# An antibody Fv against 5-carboxymethyl-2-hydroxymuconate isomerase

An arginine projecting from a helix was the landmark of this site on 5-carboxymethyl-2-hydroxymuconate isomerase from Pseudomonadota. The starting antibody's heavy chain gathered around it, while the light chain lay across neighbouring loops.

Target sequence: MPHLNLEYSDNLPALNVDVLLLRLNHALVGSGQFADEADIKSRAQAFQHYRVGIAPGERAFVHVRLAILGGRSVEVKQQLSNSLLEVLREATTEHTGVDLQLCVEVLDIEREPYAKLRLPG

Starting Fv: VH: QVQLVQSGAEVKKPGSSVKVSCKASGGSISDYMIHWVRQAPGQGLEWMGGIFLFIDKTDYNQRFKGRVTITADESTSTAYMELSSLRSEDTAVYYCARQKSKVSLKGAFDYWGQGTLVTVSS VL: DIVMTQTPLSLSVTPGQPASISCRSSQSVQKNPHFQFLHWYLQKPGQSPQLLIYFNKYRASGVPDRFSGSGSGTDFTLKISRVEAEDVGVYYCMQSIQLPFTFGQGTKLEIK

The predicted pose of the binder on its target:
């Protein structure tokens, strides 16, 4: 049920996307909110064409969107977003001289229309 | 503060093997890629390979034709480099180095061990 | 393998004067126009290498602002705006765009 989307500007060479996705998934497992670690599905996209604001200068963004089944409290969602934000902060501490914005949003998936089927191989 | 402390100097005969250790303090060895670099006397630096336990990845410089084996033990926070079938040309100082980023596979090396002299002579 | 070629191989500088060290790669070391997978190290006499500049533009912790990197693609320059006595040693460039990682042959900097 958890779906994580990682979107970022393509000017952050310290971001190996596969390593970062694994660290984000570890944070979700560590939250205790998801009974089966295999349910966590994360994906990423780098943007070759991007803009942050209108001013000149080197700017960057890293944005995580986490979609989870509805029914969790605001406090739980905030704990999730704070944990993921800390992962992003640690992953990007070495980018000095770049104006970098790190964002995490948590969205509800509507329960009734959500469909899932697992086909074990 | 992170420190990388390597095992002491070794003298080896041609055809034998050497295993150099690199103990990390101040952090988990599994969180960073650990690289091995050698420097023959009066020569430059040569990358040998690296290990990143977090993703269970090991990379080698193919110039060593499978003579190098890189391993690590998370419980002791120690990385190892073993070089087999030693030749006189393998006489060098061997360094371990930590990659700067927890998430990059293509980054710079920010902490270096003190180096281990391996001398290969008959 | 990407061959890294440094020039000059040896450099004598009067203290307080600028210095420049060139590094040329046999293939591009950039993934995109924003970042160069090119790093600079200093090995002081009798010491391990130490990181100076990473990704051609970021100074490592504790590195003075008189050190800077410039260039892109295949041609890079390490600049020292005012050479000081503690800058003596061998400077190496390294590419990390592809395996195996490779170093330049080194540039020895001495004080006149």
């Amino acid at each position: 049920m958890p779906h994580l989307n990682l979107e970022y500007s393509d000017n952050l060479p310290a971001l190996n996307v596969d390593v970062l996705l694994l660290r984000l998934n570890h944070a979700l497992v560590g939250s205790g909110q998801f009974a089966d670690e295999a349910d966590i599905k994360s994906r990423a996209q780098a943007f070759q064409h991007y803009r942050v604001g209108i001013a000149p200068g080197e700017r960057a963004f890293v944005h995580v969107r986490l979609a989870i089944l509805g029914g969790r409290s605001v406090e739980v969602k905030q704990q999730l977003s704070n944990s993921l934000l800390e992962v992003l902060r640690e992953a990007t501490t070495e980018h000095t001289g770049v104006d970098l914005q790190l964002c995490v949003e948590v969205l509800d998936i509507e329960r009734e229309p959500y469909a899932k089927l697992r086909l074990p191989g | 503060q992170v420190q990388l402390v390597q095992s002491g100097a070794e003298v080896k005969k041609p055809g034998s093997s050497v295993k150099v250790s690199c103990k990390a303090s101040g952090g988990s060895i599994s969180d960073y890629m650990i690289h091995w670099v050698r420097q023959a006397p009066g020569q430059g630096l040569e990358w040998m390979g690296g290990i990143f336990l977090f993703i269970d990845k090991t990379d080698y410089n193919q110039r060593f034709k499978g003579r190098v084996t890189i391993t690590a033990d998370e419980s002791t926070s120690t990385a190892y480099m073993e070089l087999s079938s030693l030749r006189s040309e393998d006489t060098a100082v061997y360094y371990c180095a930590r990659q700067k980023s927890k998430v990059s596979l293509k980054g710079a090396f920010d902490y270096w061990g003190q180096g281990t002299l391996v001398t290969v002579s008959s | 393998d990407i061959v890294m070629t440094q020039t000059p191989l040896s450099l004598s500088v009067t203290p307080g004067q600028p210095a420049s060290i060139s590094c040329r790669s046999s293939q591009s070391v950039q993934k995109n126009p924003h970042f160069q997978f090119l790093h600079w190290y200093l090995q002081k006499p009798g010491q391990s290498p130490q990181l100076l500049i990473y990704f051609n533009k970021y100074r490592a912790s504790g590195v003075p602002d008189r050190f800077s990197g410039s260039g892109s693609g295949t041609d890079f320059t390490l600049k020292i705006s005012r050479v000081e006595a503690e800058d003596v040693g061998v400077y190496y460039c390294m590419q990390s765009i592809q395996l195996p990682f490779t170093f330049g042959q080194g540039t020895k900097l001495e004080i006149k």

All structures and binding effects here came from a prediction model, with nothing measured at the bench. Numbering is sequential along each chain; antibody residues are marked heavy or light, and all others are the target's. Each design was built on and compared with the reference, the best design so far.

## Design 1

Heavy phenylalanine 54 went to tyrosine, and light phenylalanine 35 to serine. The first ring had rested on the target helix at Val19, Leu22, Arg23 and His26, the second on Leu12, Pro13 and His95. The modelled interface improved, and this became the reference.

Heavy Tyr54 kept the packing and added hydrogen bonds to His26 and the backbone of Leu22 and Arg23, while light Ser35 touched only Pro13. The new hydroxyl may have helped, but neither swap was tested alone.

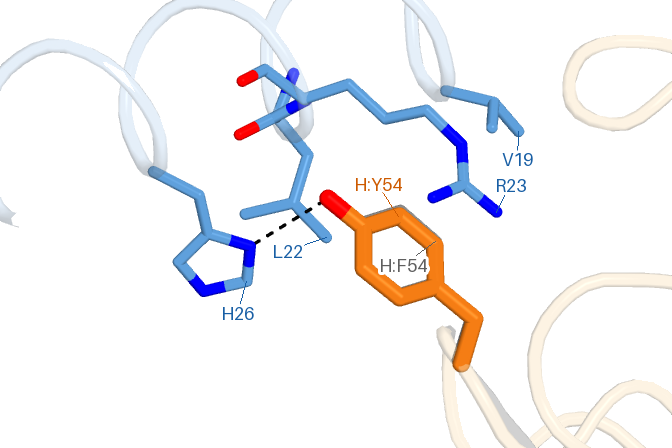
Heavy phenylalanine 54 (gray) to tyrosine (orange), with target Val19, Leu22, Arg23 and His26 in blue. In every panel, a dashed line is a polar contact in that particular model; a bond that most other predictions lack is treated as absent in the text.

## Design 2

The swaps were heavy leucine 105 to glutamine and light histidine 34 to threonine. The leucine had covered Asn16 and Val19, the histidine Asn11. Predicted binding was greatly reduced.

Light Thr34 gained a hydrogen bond to the Asp10 backbone, but heavy Gln105 only grazed its partners, and heavy Val103 and Ser104 lost their bonds to the target backbone. The leucine may have been steadying CDR-H3.

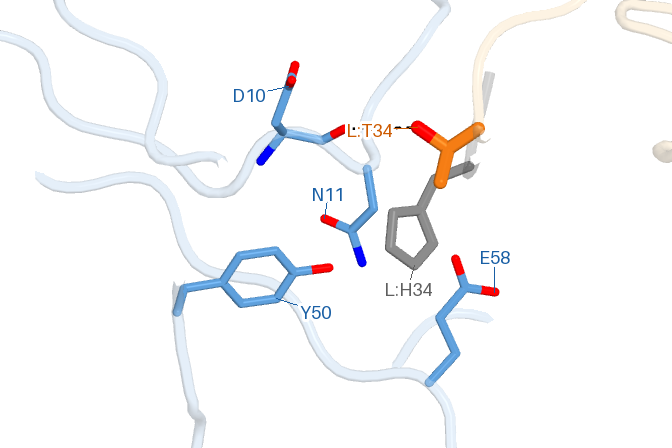
Light histidine 34 to threonine, near target Asp10 and Asn11.

## Design 3

In CDR-H2, heavy tyrosine 54, lying along the helix, went to asparagine, and heavy isoleucine 55, against Val19, to leucine. The result was far inferior by the score.

The antibody could not be placed reliably. Asparagine was plausibly too small to replace the ring's broad contact.

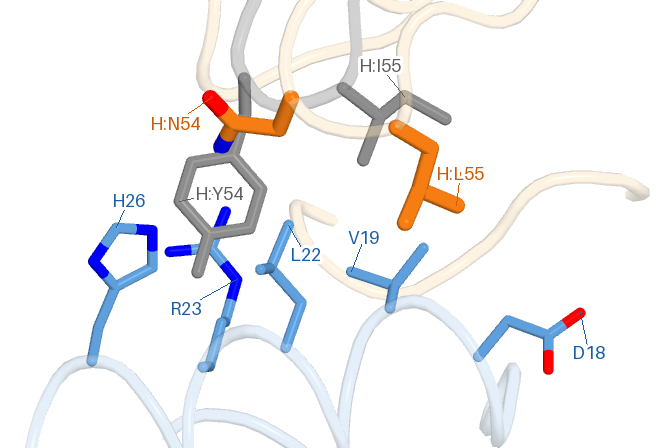
Heavy tyrosine 54 to asparagine and isoleucine 55 to leucine, near target Val19, Leu22, Arg23 and His26.

## Design 4

Heavy tyrosine 54, hydrogen-bonded to the helix, returned to phenylalanine, and light tyrosine 58, against His95 and Thr96, went to arginine. Predicted binding was essentially unchanged, so the reference stayed.

Heavy Phe54 kept the packing without the hydrogen bonds, and light Arg58 formed a salt bridge with Glu58 of the target. Either the hydroxyl mattered little or the new charge pair offset its loss.

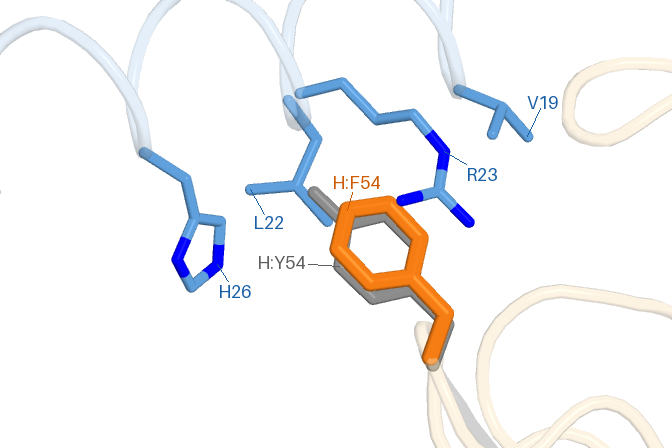
Heavy tyrosine 54 to phenylalanine, with target Val19, Leu22, Arg23 and His26.

## Design 5

Light histidine 34, beside Asn11, went to lysine, and light phenylalanine 55, over Pro13 and Ala14, to valine. The modelled interface deteriorated sharply.

Light Lys34 hydrogen-bonded to Tyr50, but light Val55 no longer reached Ala14, and light Asn32 lost its bond to the Asp10 backbone. A looser hold on this target loop probably outweighed the gain.

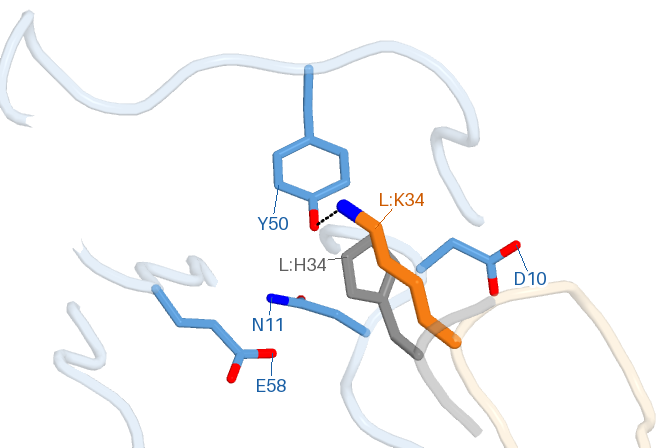
Light histidine 34 to lysine, near target Asp10, Asn11 and Tyr50.

## Design 6

Heavy serine 104 changed to lysine, and light tyrosine 54, a framework residue, to isoleucine. They had hydrogen-bonded to the backbone of Ala14 and Glu94, respectively. The pair was predicted to be very harmful.

No dependable pose emerged. Both swaps removed a hydroxyl that had engaged the target, so either could have been responsible.

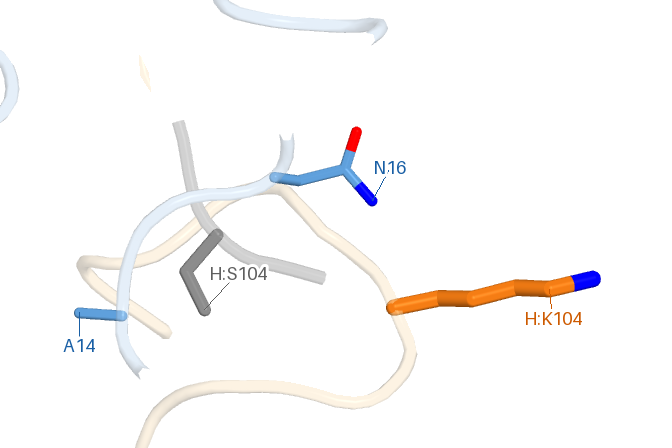
Heavy serine 104 to lysine, laid onto the reference pose beside target Ala14 and Asn16.

## Design 7

Heavy lysine 102 went to asparagine, and heavy valine 103 to leucine. The lysine had held Arg23 and paired with Glu90; the valine had sat among Val19, Leu20, Arg23 and Ala91, its backbone bonded to that of Asn16. This was expected to be a much weaker binder.

Its placement was uncertain, leaving the lost charge and leucine's different branching as possible causes.

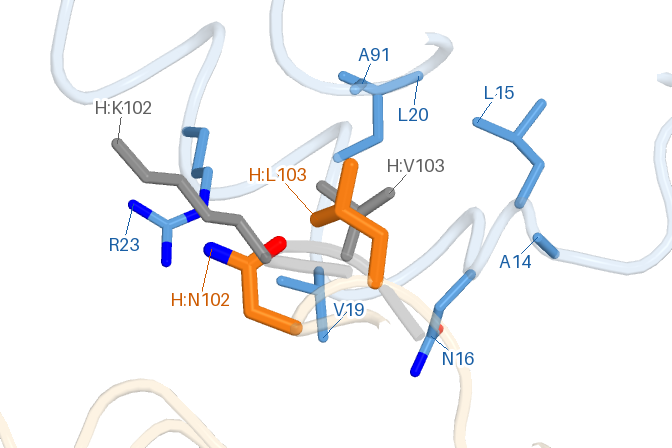
Heavy valine 103 to leucine and lysine 102 to asparagine, with target Val19, Leu20, Arg23 and Ala91.

## Design 8

Here heavy lysine 102, the partner of Arg23 and Glu90, went to leucine, and heavy valine 103, in the hydrophobic pocket around Leu20, to threonine. Predicted binding fell steeply.

Again there was no trustworthy pose. Threonine has valine's shape but would bring a hydroxyl into nonpolar surroundings, though losing the lysine could equally explain both designs.

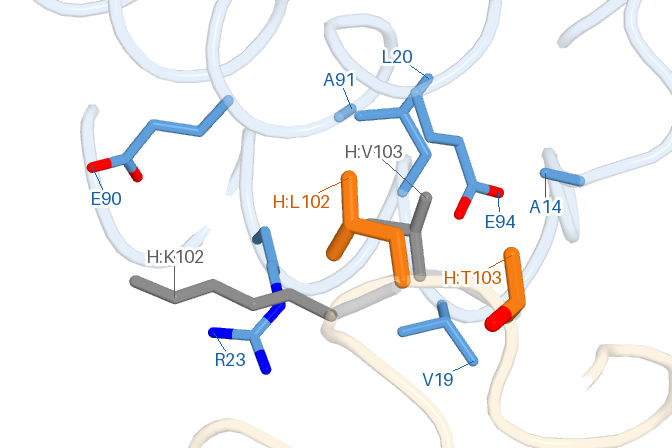
Heavy valine 103 to threonine and lysine 102 to leucine, laid onto the reference pose near target Leu20, Arg23 and Glu90.

## Design 9

Heavy glutamine 99, which had no persistent target contact, went to asparagine, and heavy valine 103, in that same pocket, to isoleucine. The design was superior by the score, and both swaps were carried into the new reference.

Heavy Ile103 reached Leu15 as well as Val19, Leu20 and Ala91, while heavy Asn99 made no steady contact. Fuller packing by a beta-branched side chain was the likely, though unisolated, benefit. It came despite lost CDR-H3 hydrogen bonds to Asn16 and Ala14, and heavy Asp110 lying near the like-charged Glu94.

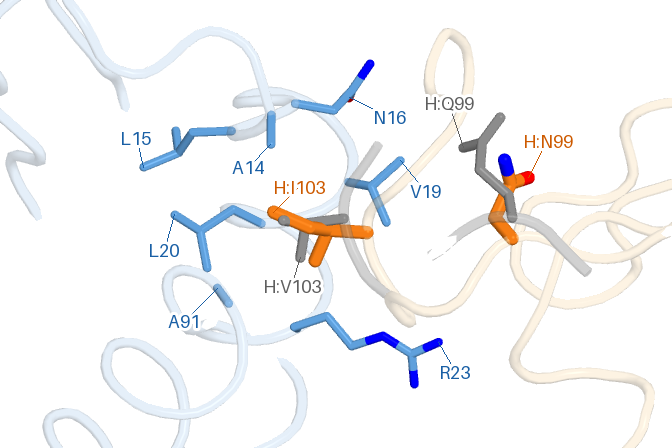
Heavy valine 103 to isoleucine and glutamine 99 to asparagine, with target Leu15, Val19, Leu20 and Ala91.

## Design 10

Heavy tyrosine 54, on the helix, went to glutamine, and light serine 35, against Pro13, to valine. These swaps were predicted to be severely harmful.

The model settled on no convincing arrangement. As in design 3, losing the aromatic ring was a reasonable suspect.

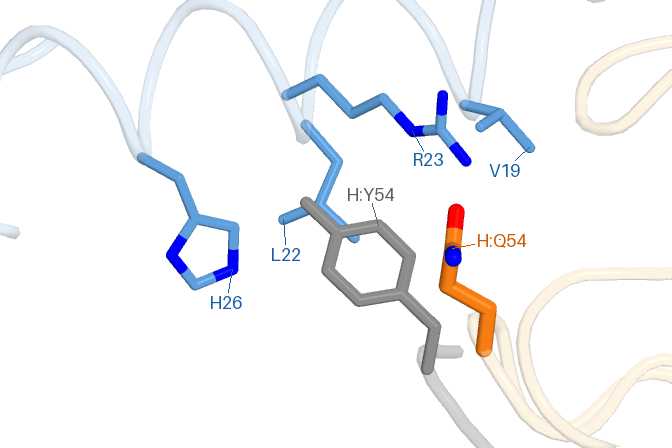
Heavy tyrosine 54 to glutamine, with target Val19, Leu22, Arg23 and His26.

## Design 11

Heavy leucine 105, over Asn16 and Val19, changed to isoleucine, and light tyrosine 58, along His95, Thr96 and Val98, to arginine. By the score, this was far inferior.

No contacts could be read with confidence. The arginine had appeared harmless in design 4, which pointed toward heavy Ile105, although the surrounding sequence differed.

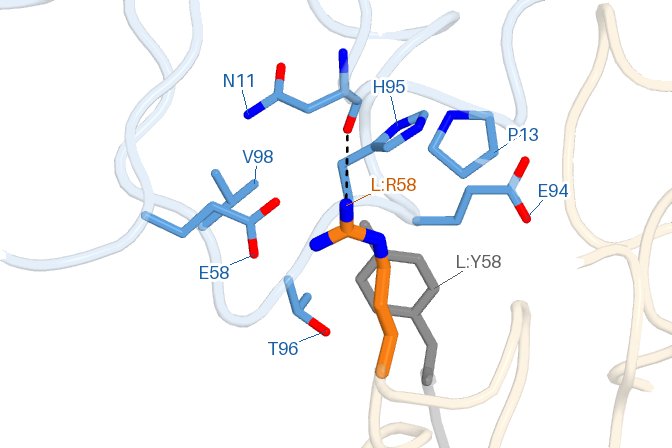
Light tyrosine 58 to arginine, near target Glu58, His95, Thr96 and Val98.

## Design 12

The swaps were heavy lysine 102 to proline and light histidine 34 to arginine. The lysine had lain against Arg23, the histidine against Asp10 and Asn11. The modelled interface deteriorated badly.

Light Arg34 made a salt bridge with Asp10 and reached Gln48 and Tyr50. Heavy Pro102 kept its backbone bond to Arg23 but lost the packing, and heavy Tyr54 lost its bond to Leu22. Disturbing the grip on the helix may have cost more than the new contacts repaid.

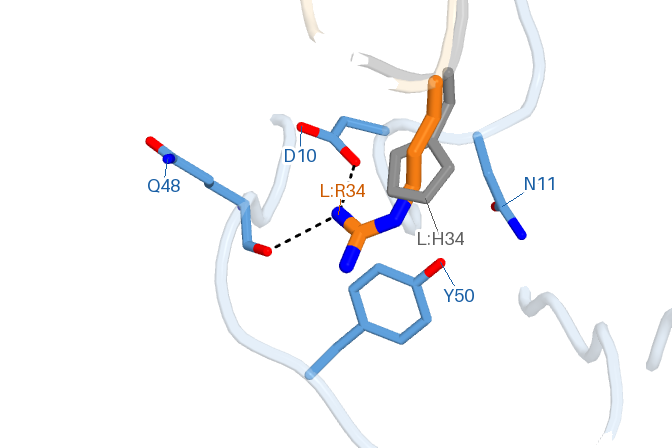
Light histidine 34 to arginine, with target Asp10, Asn11, Gln48 and Tyr50.

## Design 13

Heavy isoleucine 55, touching Val19, went to valine, and light tyrosine 58, spanning His95, Thr96 and Val98, to threonine. A much weaker binder was predicted.

Heavy Val55 still met Val19, but light Thr58 merely brushed Thr96, and light Lys57 lost its salt bridge with target Glu58. Uncovering the His95 loop seemed the likelier cause.

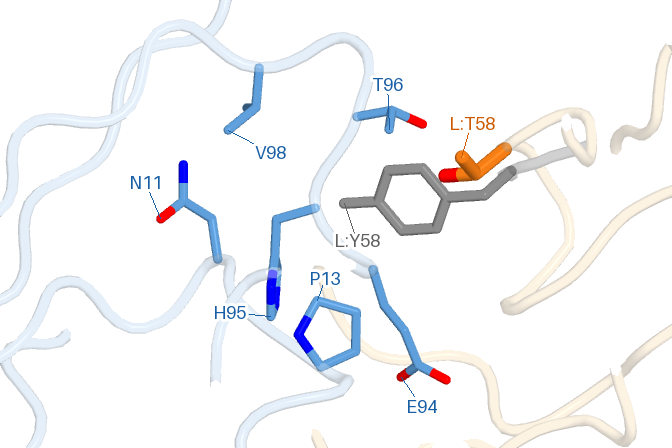
Light tyrosine 58 to threonine, near target His95, Thr96 and Val98.

## Design 14

Heavy isoleucine 55, on Val19, went to glutamine, and heavy aspartate 110, near Glu94, to arginine. Predicted binding was reduced, though less drastically.

Heavy Arg110 removed the like-charge pairing without finding a partner, and heavy Ser101 and Ser104 gained hydrogen bonds to Glu94. Heavy Gln55 only skimmed the helix, suggesting that lost hydrophobic packing outweighed those gains.

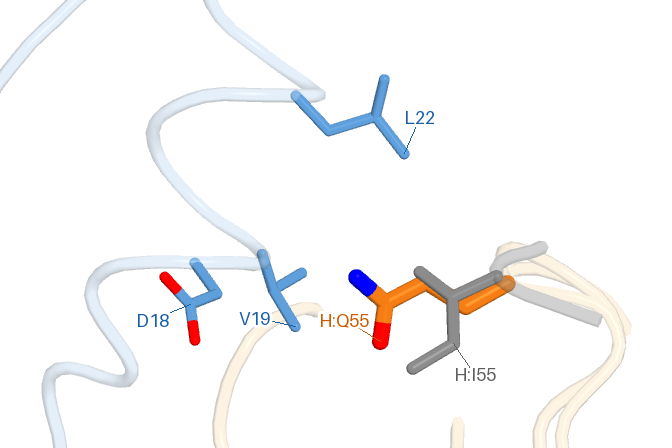
Heavy isoleucine 55 to glutamine, with target Asp18, Val19 and Leu22.

## Design 15

Light serine 35, against Pro13, went to tyrosine, and light tyrosine 54, which lay on Glu94 and bonded to its backbone, to lysine. The modelled interface was much poorer.

Light Tyr35 hydrogen-bonded to the backbone of Asp10 and Leu12, and light Lys54 paired with Glu94, while light Asn32 lost its Asp10 bond. These contacts did not readily explain so large a drop.

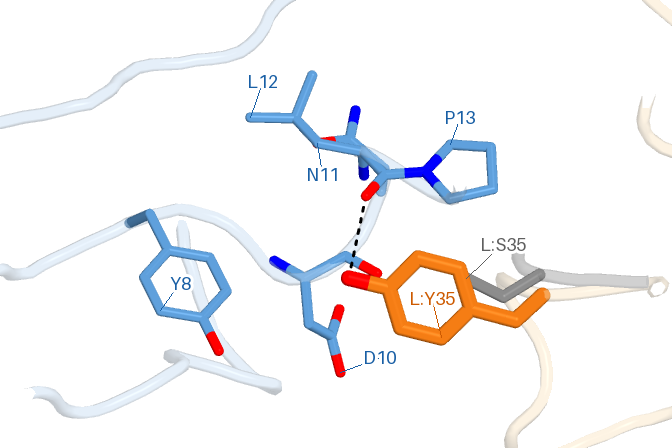
Light serine 35 to tyrosine, near target Asp10, Leu12 and Pro13.

## What this target wants

Design 9 was the best overall, far superior to the start by the score and with a confidently predicted interface. It carried heavy Tyr54, Asn99 and Ile103, and light Ser35.

Final Fv: VH: QVQLVQSGAEVKKPGSSVKVSCKASGGSISDYMIHWVRQAPGQGLEWMGGIFLYIDKTDYNQRFKGRVTITADESTSTAYMELSSLRSEDTAVYYCARNKSKISLKGAFDYWGQGTLVTVSS VL: DIVMTQTPLSLSVTPGQPASISCRSSQSVQKNPHSQFLHWYLQKPGQSPQLLIYFNKYRASGVPDRFSGSGSGTDFTLKISRVEAEDVGVYYCMQSIQLPFTFGQGTKLEIK

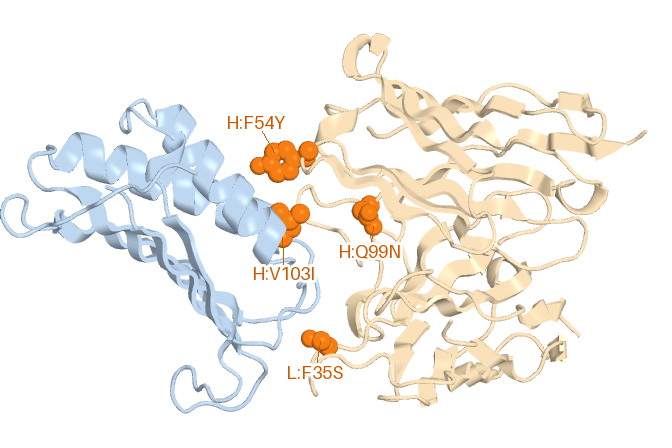
The final complex, with the target pale blue, the antibody pale orange and the changed side chains as orange spheres.

Because swaps came in pairs, preferences at single positions remain inferences. On the Arg23 helix, the predictions favored an aromatic ring at heavy 54, a beta-branched hydrophobe at heavy 103, preferably isoleucine, and nonpolar cover for Val19 from heavy Phe52, Ile55 and Leu105. Arg23 itself was held by a salt bridge from heavy Asp31 and by the backbone and long side chain of heavy Lys102.

On the loops, they favored aromatics at light 54, 55 and 58, against Glu94, Pro13 and His95 respectively, with light His34 and a small light Ser35 alongside. They disfavored shrinking those rings, putting polar side chains on the hydrophobic patch, and trading close packing for extra salt bridges or hydrogen bonds.